Interviewer: A tryptophan sits on a helix of this target, a glutaredoxin family protein from Actinomycetota, near a loop with a pair of tyrosines. The binder is a nanobody, and numbering runs sequentially along each chain.

The target: MGDGAAPRDADARRRLRPRRAAGRGGDRHAGHLPVAEVVLYHAEGCHLCERARGVVAGLRGELGFELREVDITGDPALEAEYRQWLPVVEIDGRRRFTYYVQPDAFRRAVAQAGR

The starting nanobody: QVQLQESGGGLVQAGGSLRLSCAASGNIFILIIMGWYRQAPGKERELVASIPINGYTKYADSVKGRFTISRDNAKNTVYLQMNSLKPEDTAVYYCAAIDDRVDPGTRVTEEDYQYWGQGTQVTVSS

Modelled complex:
């Protein structure tokens, strides 16, 4: 079993520094880093989807991202777009993973999106 | 480099069954989609069935309900169980595969298949 190729996005192109909260109130940032939005597309009976869910859900506490799950079962447009690639993980609207989610690659993708 | 080797073809009476196997070997990337194409004399090659690594199968209308594709990911092997064979199923059957370099979300066509077997003859006599 392979880990599937990582998405071909230019994931290392931006070296962003974390934004820090100011030591005092009044910073134009609220003192929080942006929260990445992760969408997991899945379907009934998809064993790889269950594995991907386990990885993504298991890392939520560590990484602090928002997670939305979309069941494509029976939706003709979603079936046509996603079924043969399931599971599909998008981060901030960009497709980053199909079939398998490698934990370290996922950590990096979430960290980059939060910048 | 990936090599695909078909087996299981032959001569069979109409109404009979055959099971084709195709084993992949060599420097194996992840084969995300495996499938079977066939070409009858004088006709263009056509998709018979395909199966991505997630198990979602597709079939040509002409074989639905009679043929079943499956795969064993640990062995990098795809199978085609052909039941209720008809003379019009007579063709050379080709195993084909796509590795993990195909972009997700695109519609897969014959041109996306990177690896092809030499083919195995299936002949269905009346």
């Amino acid at each position: 079993m392979g880990d599937g190729a990582a998405p071909r996005d230019a994931d290392a192109r931006r070296r962003l520094r974390p934004r820090r909260a100011a030591g005092r109130g009044g910073d134009r940032h609220a003192g929080h880093l942006p929260v990445a939005e992760v969408v997991l597309y899945h379907a009934e009976g998809c064993h790889l989807c269950e594995r991907a869910r386990g990885v993504v859900a298991g890392l939520r506490g560590e990484l602090g991202f928002e997670l939305r799950e979309v069941d494509i079962t029976g939706d003709p447009a979603l079936e046509a777009e996603y079924r043969q690639w399931l599971p599909v993980v998008e981060i901030d609207g960009r497709r980053r993973f199909t079939y398998y989610v490698q934990p370290d690659a996922f950590r990096r993708a979430v960290a980059q999106a939060g910048r | 480099q990936v090599q695909l080797q078909e087996s299981g073809g032959g001569l069979v009476q109409a109404g009979g069954s055959l099971r084709l196997s195709c084993a992949a070997s060599g420097n194996i990337f992840i084969l995300i989609i495996m499938g079977w194409y066939r070409q009858a004399p004088g006709k263009e090659r056509e998709l018979v069935a395909s199966i991505p690594i997630n198990g979602y199968t597709k079939y040509a209308d002409s074989v639905k309900g009679r043929f079943t594709i499956s795969r064993d990911n640990a062995k990098n092997t795809v199978y085609l169980q052909m039941n209720s064979l008809k003379p019009e199923d007579t063709a050379v059957y080709y195993c084909a595969a796509i590795d993990d370099r195909v972009d997700p979300g695109t519609r897969v066509t014959e041109e996306d298949y990177q690896y092809w077997g030499q083919g195995t003859q299936v002949t269905v006599s009346s």

How do they meet?

Designer: Mainly, CDR3 lies against target Trp85, CDR2 against Arg83, Gln84, Leu86, Tyr99 and Tyr100, and CDR1 against Trp85 and Tyr99. Every structure and outcome here is a model's prediction, with no laboratory measurement behind it.

Interviewer: Each round alters the incumbent, the best binder so far. What does Y56I do in CDR2, where Tyr56 rests on target Arg83?

Designer: It is predicted to weaken binding greatly, leaving no reliable pose. A flat aromatic ring probably suits arginine better than a branched chain does.

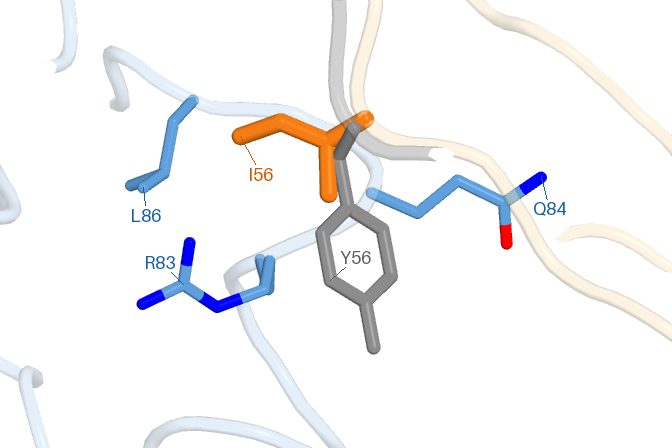
Y56I near target Arg83, Gln84 and Leu86, with the old side chain gray, the new orange and the target blue. These views use one predicted model apiece and draw its polar contacts as dashes; only those that persist from model to model count as bonds in the text.

Interviewer: And V102I in CDR3? Val102 touches target Trp85.

Designer: That is predicted to be neutral. The binder shifts and Ile102 finds no lasting partner, so the valine's contact seems dispensable.

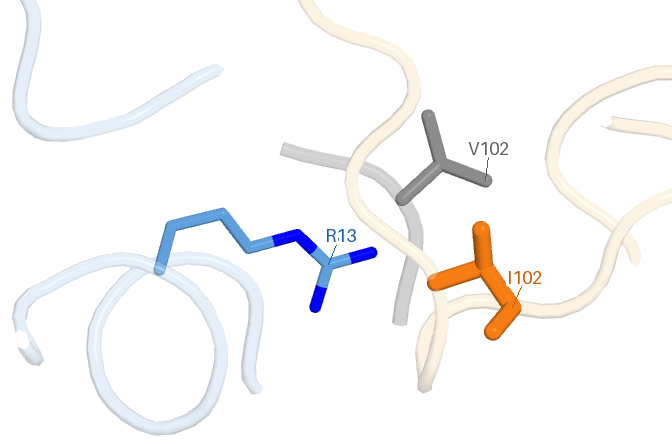
V102I with target Arg13, the old binder overlaid on the new pose.

Interviewer: Consider I53V/R101D. Ile53 meets target Tyr99 and Tyr100, while Arg101 in CDR3 holds nothing steadily.

Designer: The pair comes out level in the prediction. Val53 keeps only Tyr99, and Asp101 stays free. In a shifted pose, binder Ile30 reaches Tyr100 and binder Lys58 hydrogen-bonds to target Gln84, perhaps compensating.

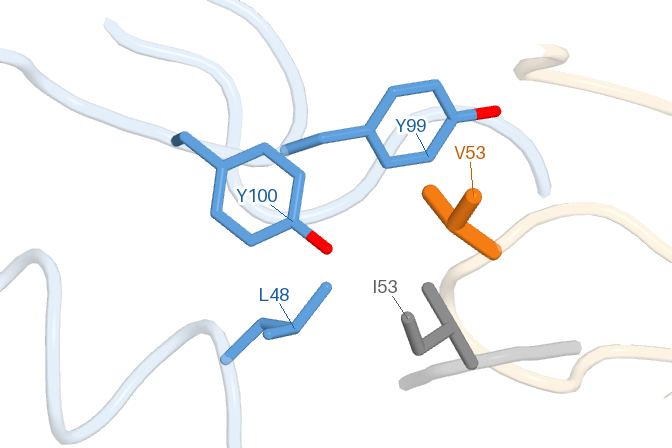
I53V beside target Leu48, Tyr99 and Tyr100.

Interviewer: What about Y56S/V108A? Tyr56 leans on target Arg83, and CDR3's Val108 on Gln84 and Trp85.

Designer: It falls far behind in the prediction, without a dependable pose. Both side chains shrink; losing the ring could suffice, given Y56I, but the effects are inseparable.

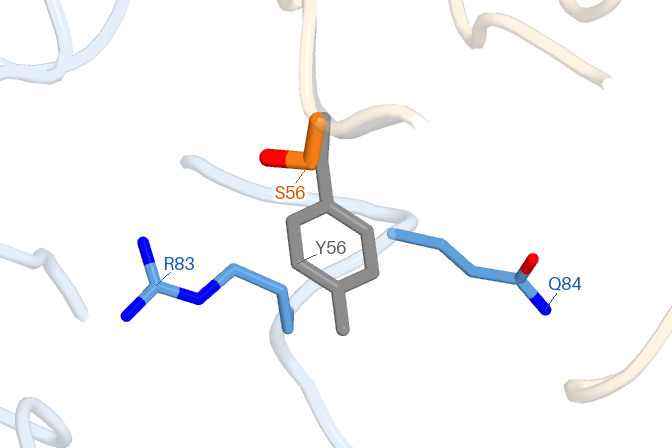
Y56S modelled in the earlier pose, near target Arg83 and Gln84.

Interviewer: How does D103I fare? Asp103 in CDR3 only grazes target Trp85.

Designer: It is predicted to be neutral. Ile103 makes no stable contact, and binder Ile33 takes over from Ile32 against Trp85, apparently an even trade.

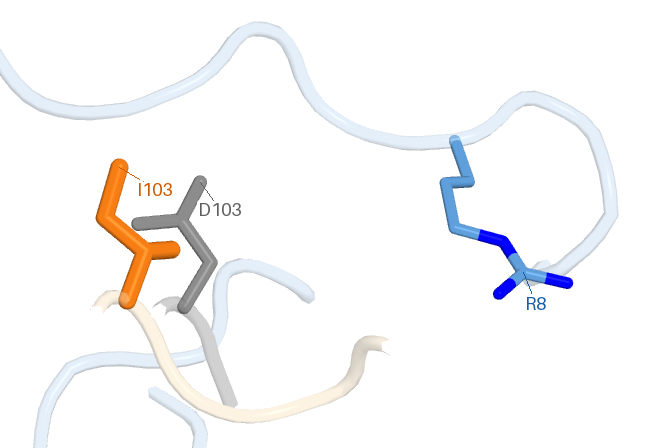
D103I with target Arg8.

Interviewer: Take D100F/P104G, both in CDR3. Asp100 has no regular partner; Pro104 touches target Trp85, Arg95 and Thr98.

Designer: Predicted binding hardly changes, though the pose is different. Phe100 lies against target Tyr100 and Gln102 while Gly104 disengages, so gain may offset loss. The incumbent stays.

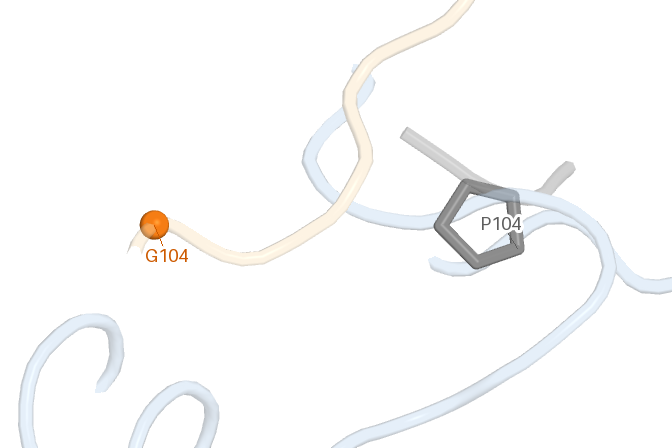
P104G, with the old binder overlaid on the new pose.

Interviewer: And N54L/D103E? CDR2's Asn54 hydrogen-bonds to the target backbone at Arg83, Gln84 and Leu86 and touches Tyr99. Asp103 brushes Trp85.

Designer: This is predicted to be deleterious, and the pose becomes uncertain. Leucine's side chain cannot hydrogen-bond, making it the likelier cause, especially as position 103 tolerates isoleucine.

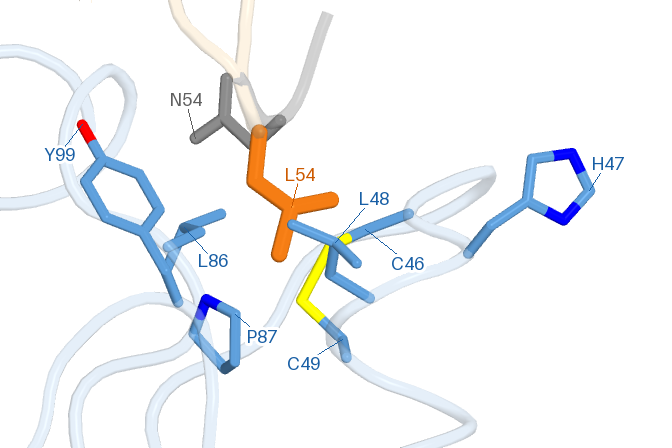
N54L modelled in the earlier pose, near target Cys46, Leu48, Leu86 and Tyr99.

Interviewer: What of R101L, at the unengaged Arg101?

Designer: It is predicted to strengthen binding and becomes the incumbent. Leu101 settles on target Tyr99. As the pose shifts, binder Ile33 and Pro52 join it and Ile30 reaches Tyr100, although Ile32 leaves Trp85, Pro52 leaves Gln84 and Asn54 loses its bond to Arg83. Nonpolar cover for Tyr99 plausibly explains the gain, since aspartate here makes no steady contact.

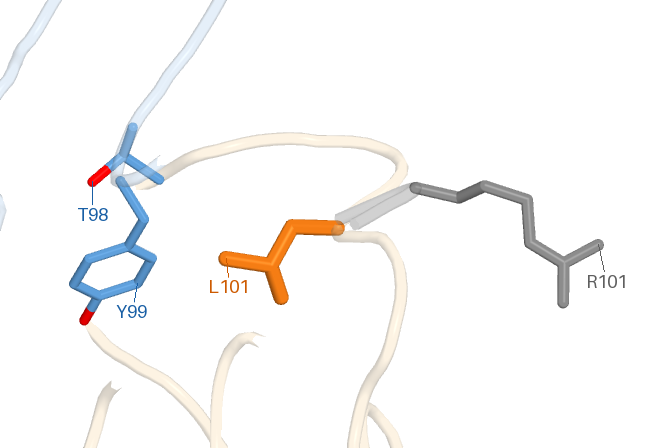
R101L beside target Thr98 and Tyr99, the old binder overlaid on the new pose.

Interviewer: Pro104 now rests on target Arg96. What does P104D do?

Designer: It is predicted to weaken binding severely, with no trustworthy pose despite the nearby arginines. Proline's shape or nonpolar surface may matter in this arrangement; the earlier glycine comes with another replacement and another pose.

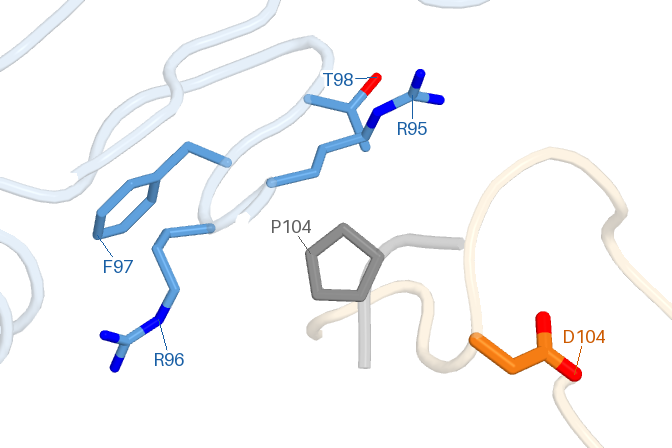
P104D modelled in the earlier pose, along target Arg95, Arg96, Phe97 and Thr98.

Interviewer: And I33R in CDR1, where Ile33 contacts target Tyr99?

Designer: That comes out far behind in the prediction, and no pose is convincing. A long, charged chain probably fits poorly in this nonpolar cluster.

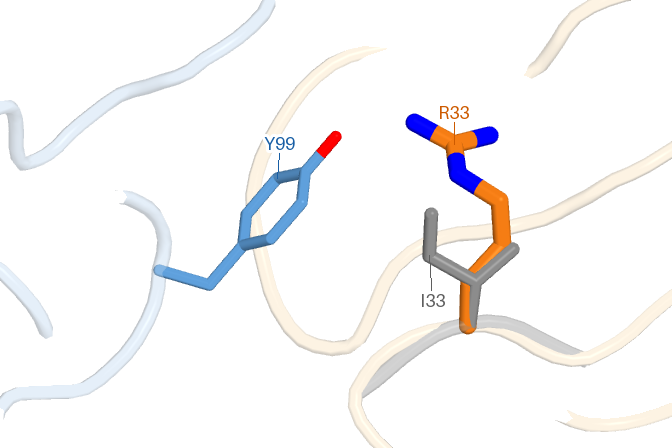
I33R modelled in the earlier pose, by target Tyr99.

Interviewer: Its neighbor Ile32 also touches target Tyr99. What about I32E?

Designer: It is predicted to be strongly deleterious, with no settled pose. Partly burying a carboxylate against the ring is likely costly.

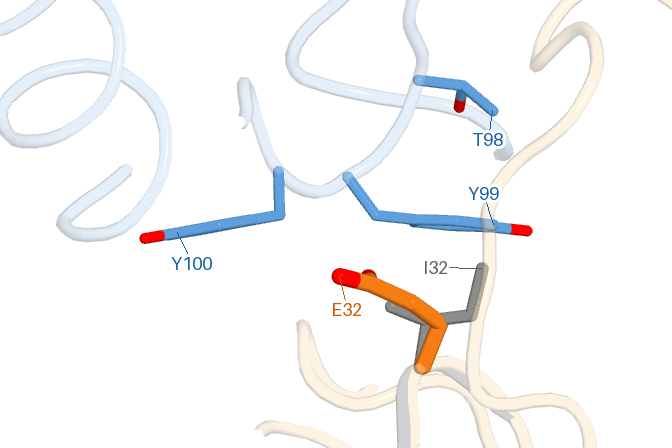
I32E modelled in the earlier pose, near target Thr98, Tyr99 and Tyr100.

Interviewer: How about N54R? Asn54 still bonds to the target backbone at Gln84 and Leu86 and touches Tyr99.

Designer: Predicted binding weakens sharply, and the pose is unresolved. Arginine can donate hydrogen bonds but is presumably too long for this niche.

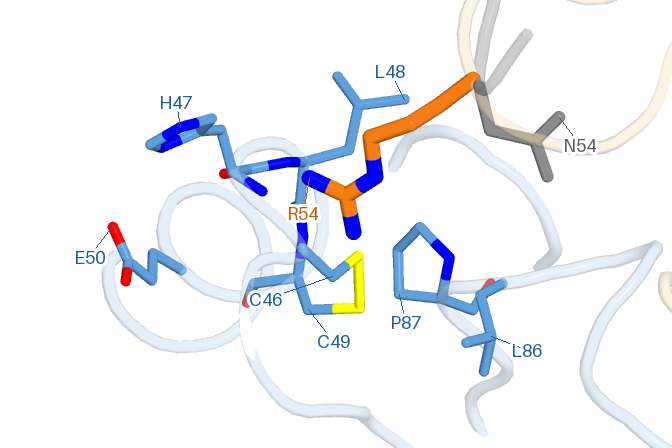
N54R modelled in the earlier pose, near target Cys46, Leu48, Leu86 and Pro87.

Interviewer: And N54M/T106Y? Asn54 has those same contacts, and CDR3's Thr106 skims target Trp85 and Arg95.

Designer: The pair lands far behind in the prediction, lacking a credible pose. Methionine cannot reproduce the amide's bonds, though the tyrosine may share responsibility.

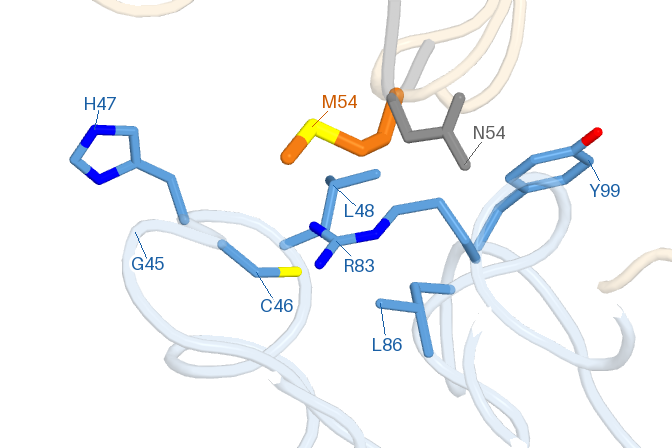
N54M near target Cys46, Leu48, Arg83, Leu86 and Tyr99.

Interviewer: Val102 now has no consistent partner. What does V102K bring?

Designer: It is predicted to be beneficial and is carried forward. Lys102 has no consistent partner either, so the contacts don't explain the gain.

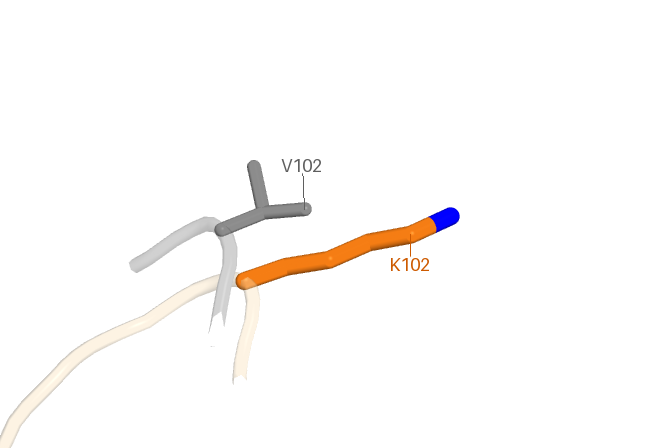
V102K, with no target residue near enough to draw.

Interviewer: Consider I30R/P52A. CDR1's Ile30 lies on target Tyr100, and CDR2's Pro52 on Tyr99.

Designer: They come out ahead in the prediction and join the incumbent. Each keeps its partner. Binder Ile32 gains Tyr100 and Asn54 regains the Arg83 backbone, while binder Phe29 leaves Tyr100 and Ile33 leaves Tyr99. Arginine may favor the aromatic face, or alanine may let CDR2 settle; neither can be credited alone.

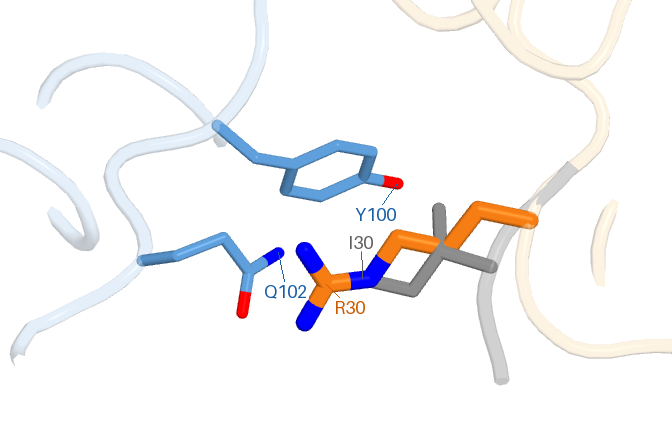
I30R beside target Tyr100 and Gln102.

Interviewer: With Ile32 spanning target Tyr99 and Tyr100, what happens with I32D?

Designer: It is predicted to weaken binding. Asp32 keeps only Tyr99. Binder Leu101 picks up Trp85, but Ile53 loses target Leu48 and Gly105 its bond to target Arg95. As with glutamate, an acid seems ill suited here.

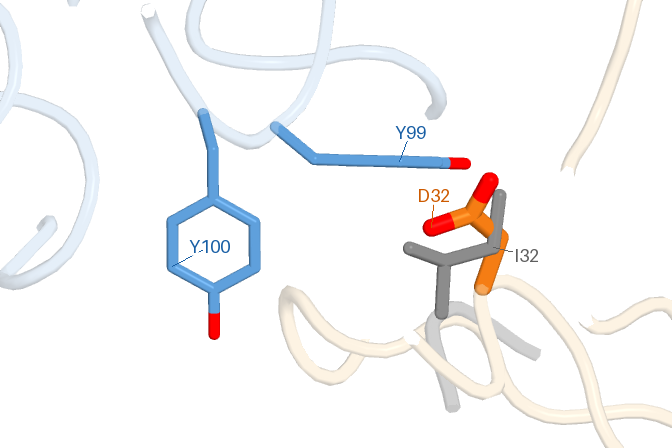
I32D beside target Tyr99 and Tyr100.

Interviewer: And N54H? Asn54 again bonds to the target backbone at Arg83, Gln84 and Leu86, and touches Tyr99.

Designer: It is predicted to be highly deleterious. His54 touches Gln84 and Tyr99 but bonds only to Gln84's backbone. Binder Ile53 loses Leu48 and Tyr99, though Leu101 gains Trp85. The ring apparently cannot match the small amide's geometry.

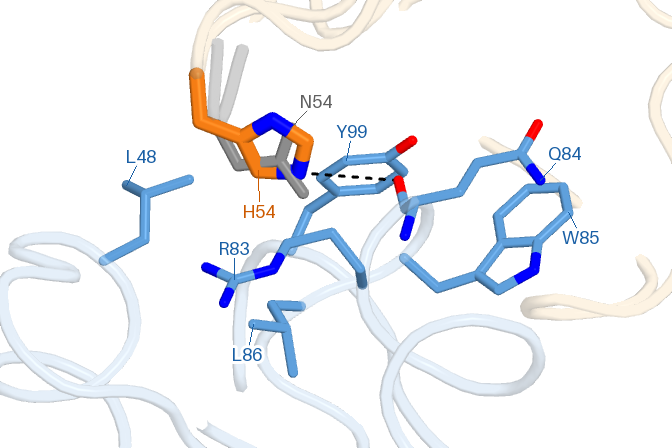
N54H among target Leu48, Arg83, Gln84, Trp85, Leu86 and Tyr99.

Interviewer: What about R30D/G105Y? Arg30 rests on target Tyr100, and the backbone of CDR3's Gly105 hydrogen-bonds to target Arg95.

Designer: That comes out behind in the prediction. Asp30 scarcely reaches Tyr100. Tyr105 lies against Arg95 and bonds to the target backbone at Arg96 and Phe97, but binder Pro104 loses both those residues and Ile32 loses Tyr100. The losses seem to outweigh the gains, and either replacement could be responsible.

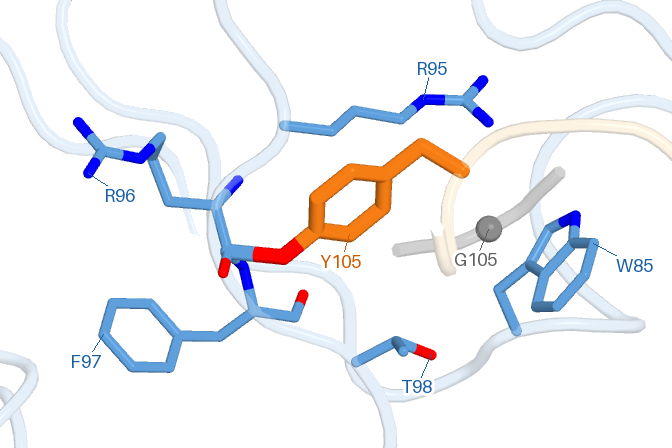
G105Y near target Trp85, Arg95, Arg96, Phe97 and Thr98.

Interviewer: Which design is best overall?

Designer: The one carrying I30R/P52A/R101L/V102K, which comes out far ahead of the start in the prediction, with a confidently modelled interface.

Its sequence: QVQLQESGGGLVQAGGSLRLSCAASGNIFRLIIMGWYRQAPGKERELVASIAINGYTKYADSVKGRFTISRDNAKNTVYLQMNSLKPEDTAVYYCAAIDDLKDPGTRVTEEDYQYWGQGTQVTVSS

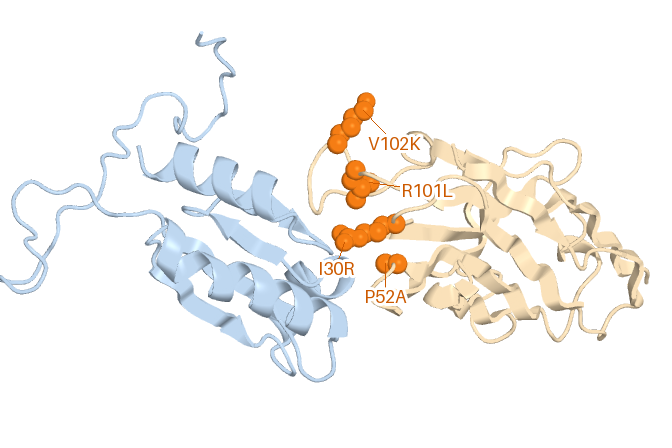
The final complex, with the target pale blue, the binder pale orange and the changed side chains as orange spheres.

Interviewer: So what does this target want from a binder?

Designer: The predictions favor a small amide, Asn54, bonding to the target backbone at Arg83, Gln84 and Leu86, with aromatic Tyr56 against Arg83 and Gln84. Around target Tyr99 and Tyr100 they favor nonpolar side chains, namely Ile32, Ala52 and Ile53, with Arg30 on Tyr100. Leucine is preferred at 101, although it holds no steady contact in the final model, and lysine at 102 for reasons unexplained. In CDR3, Pro104 meets target Arg96 and Phe97, Gly105 bonds to Arg95, and Val108 covers Trp85. The predictions argue against acids at binder positions 32 and 104, arginine at 33, losing the ring at 56, and every substitute tried for Asn54.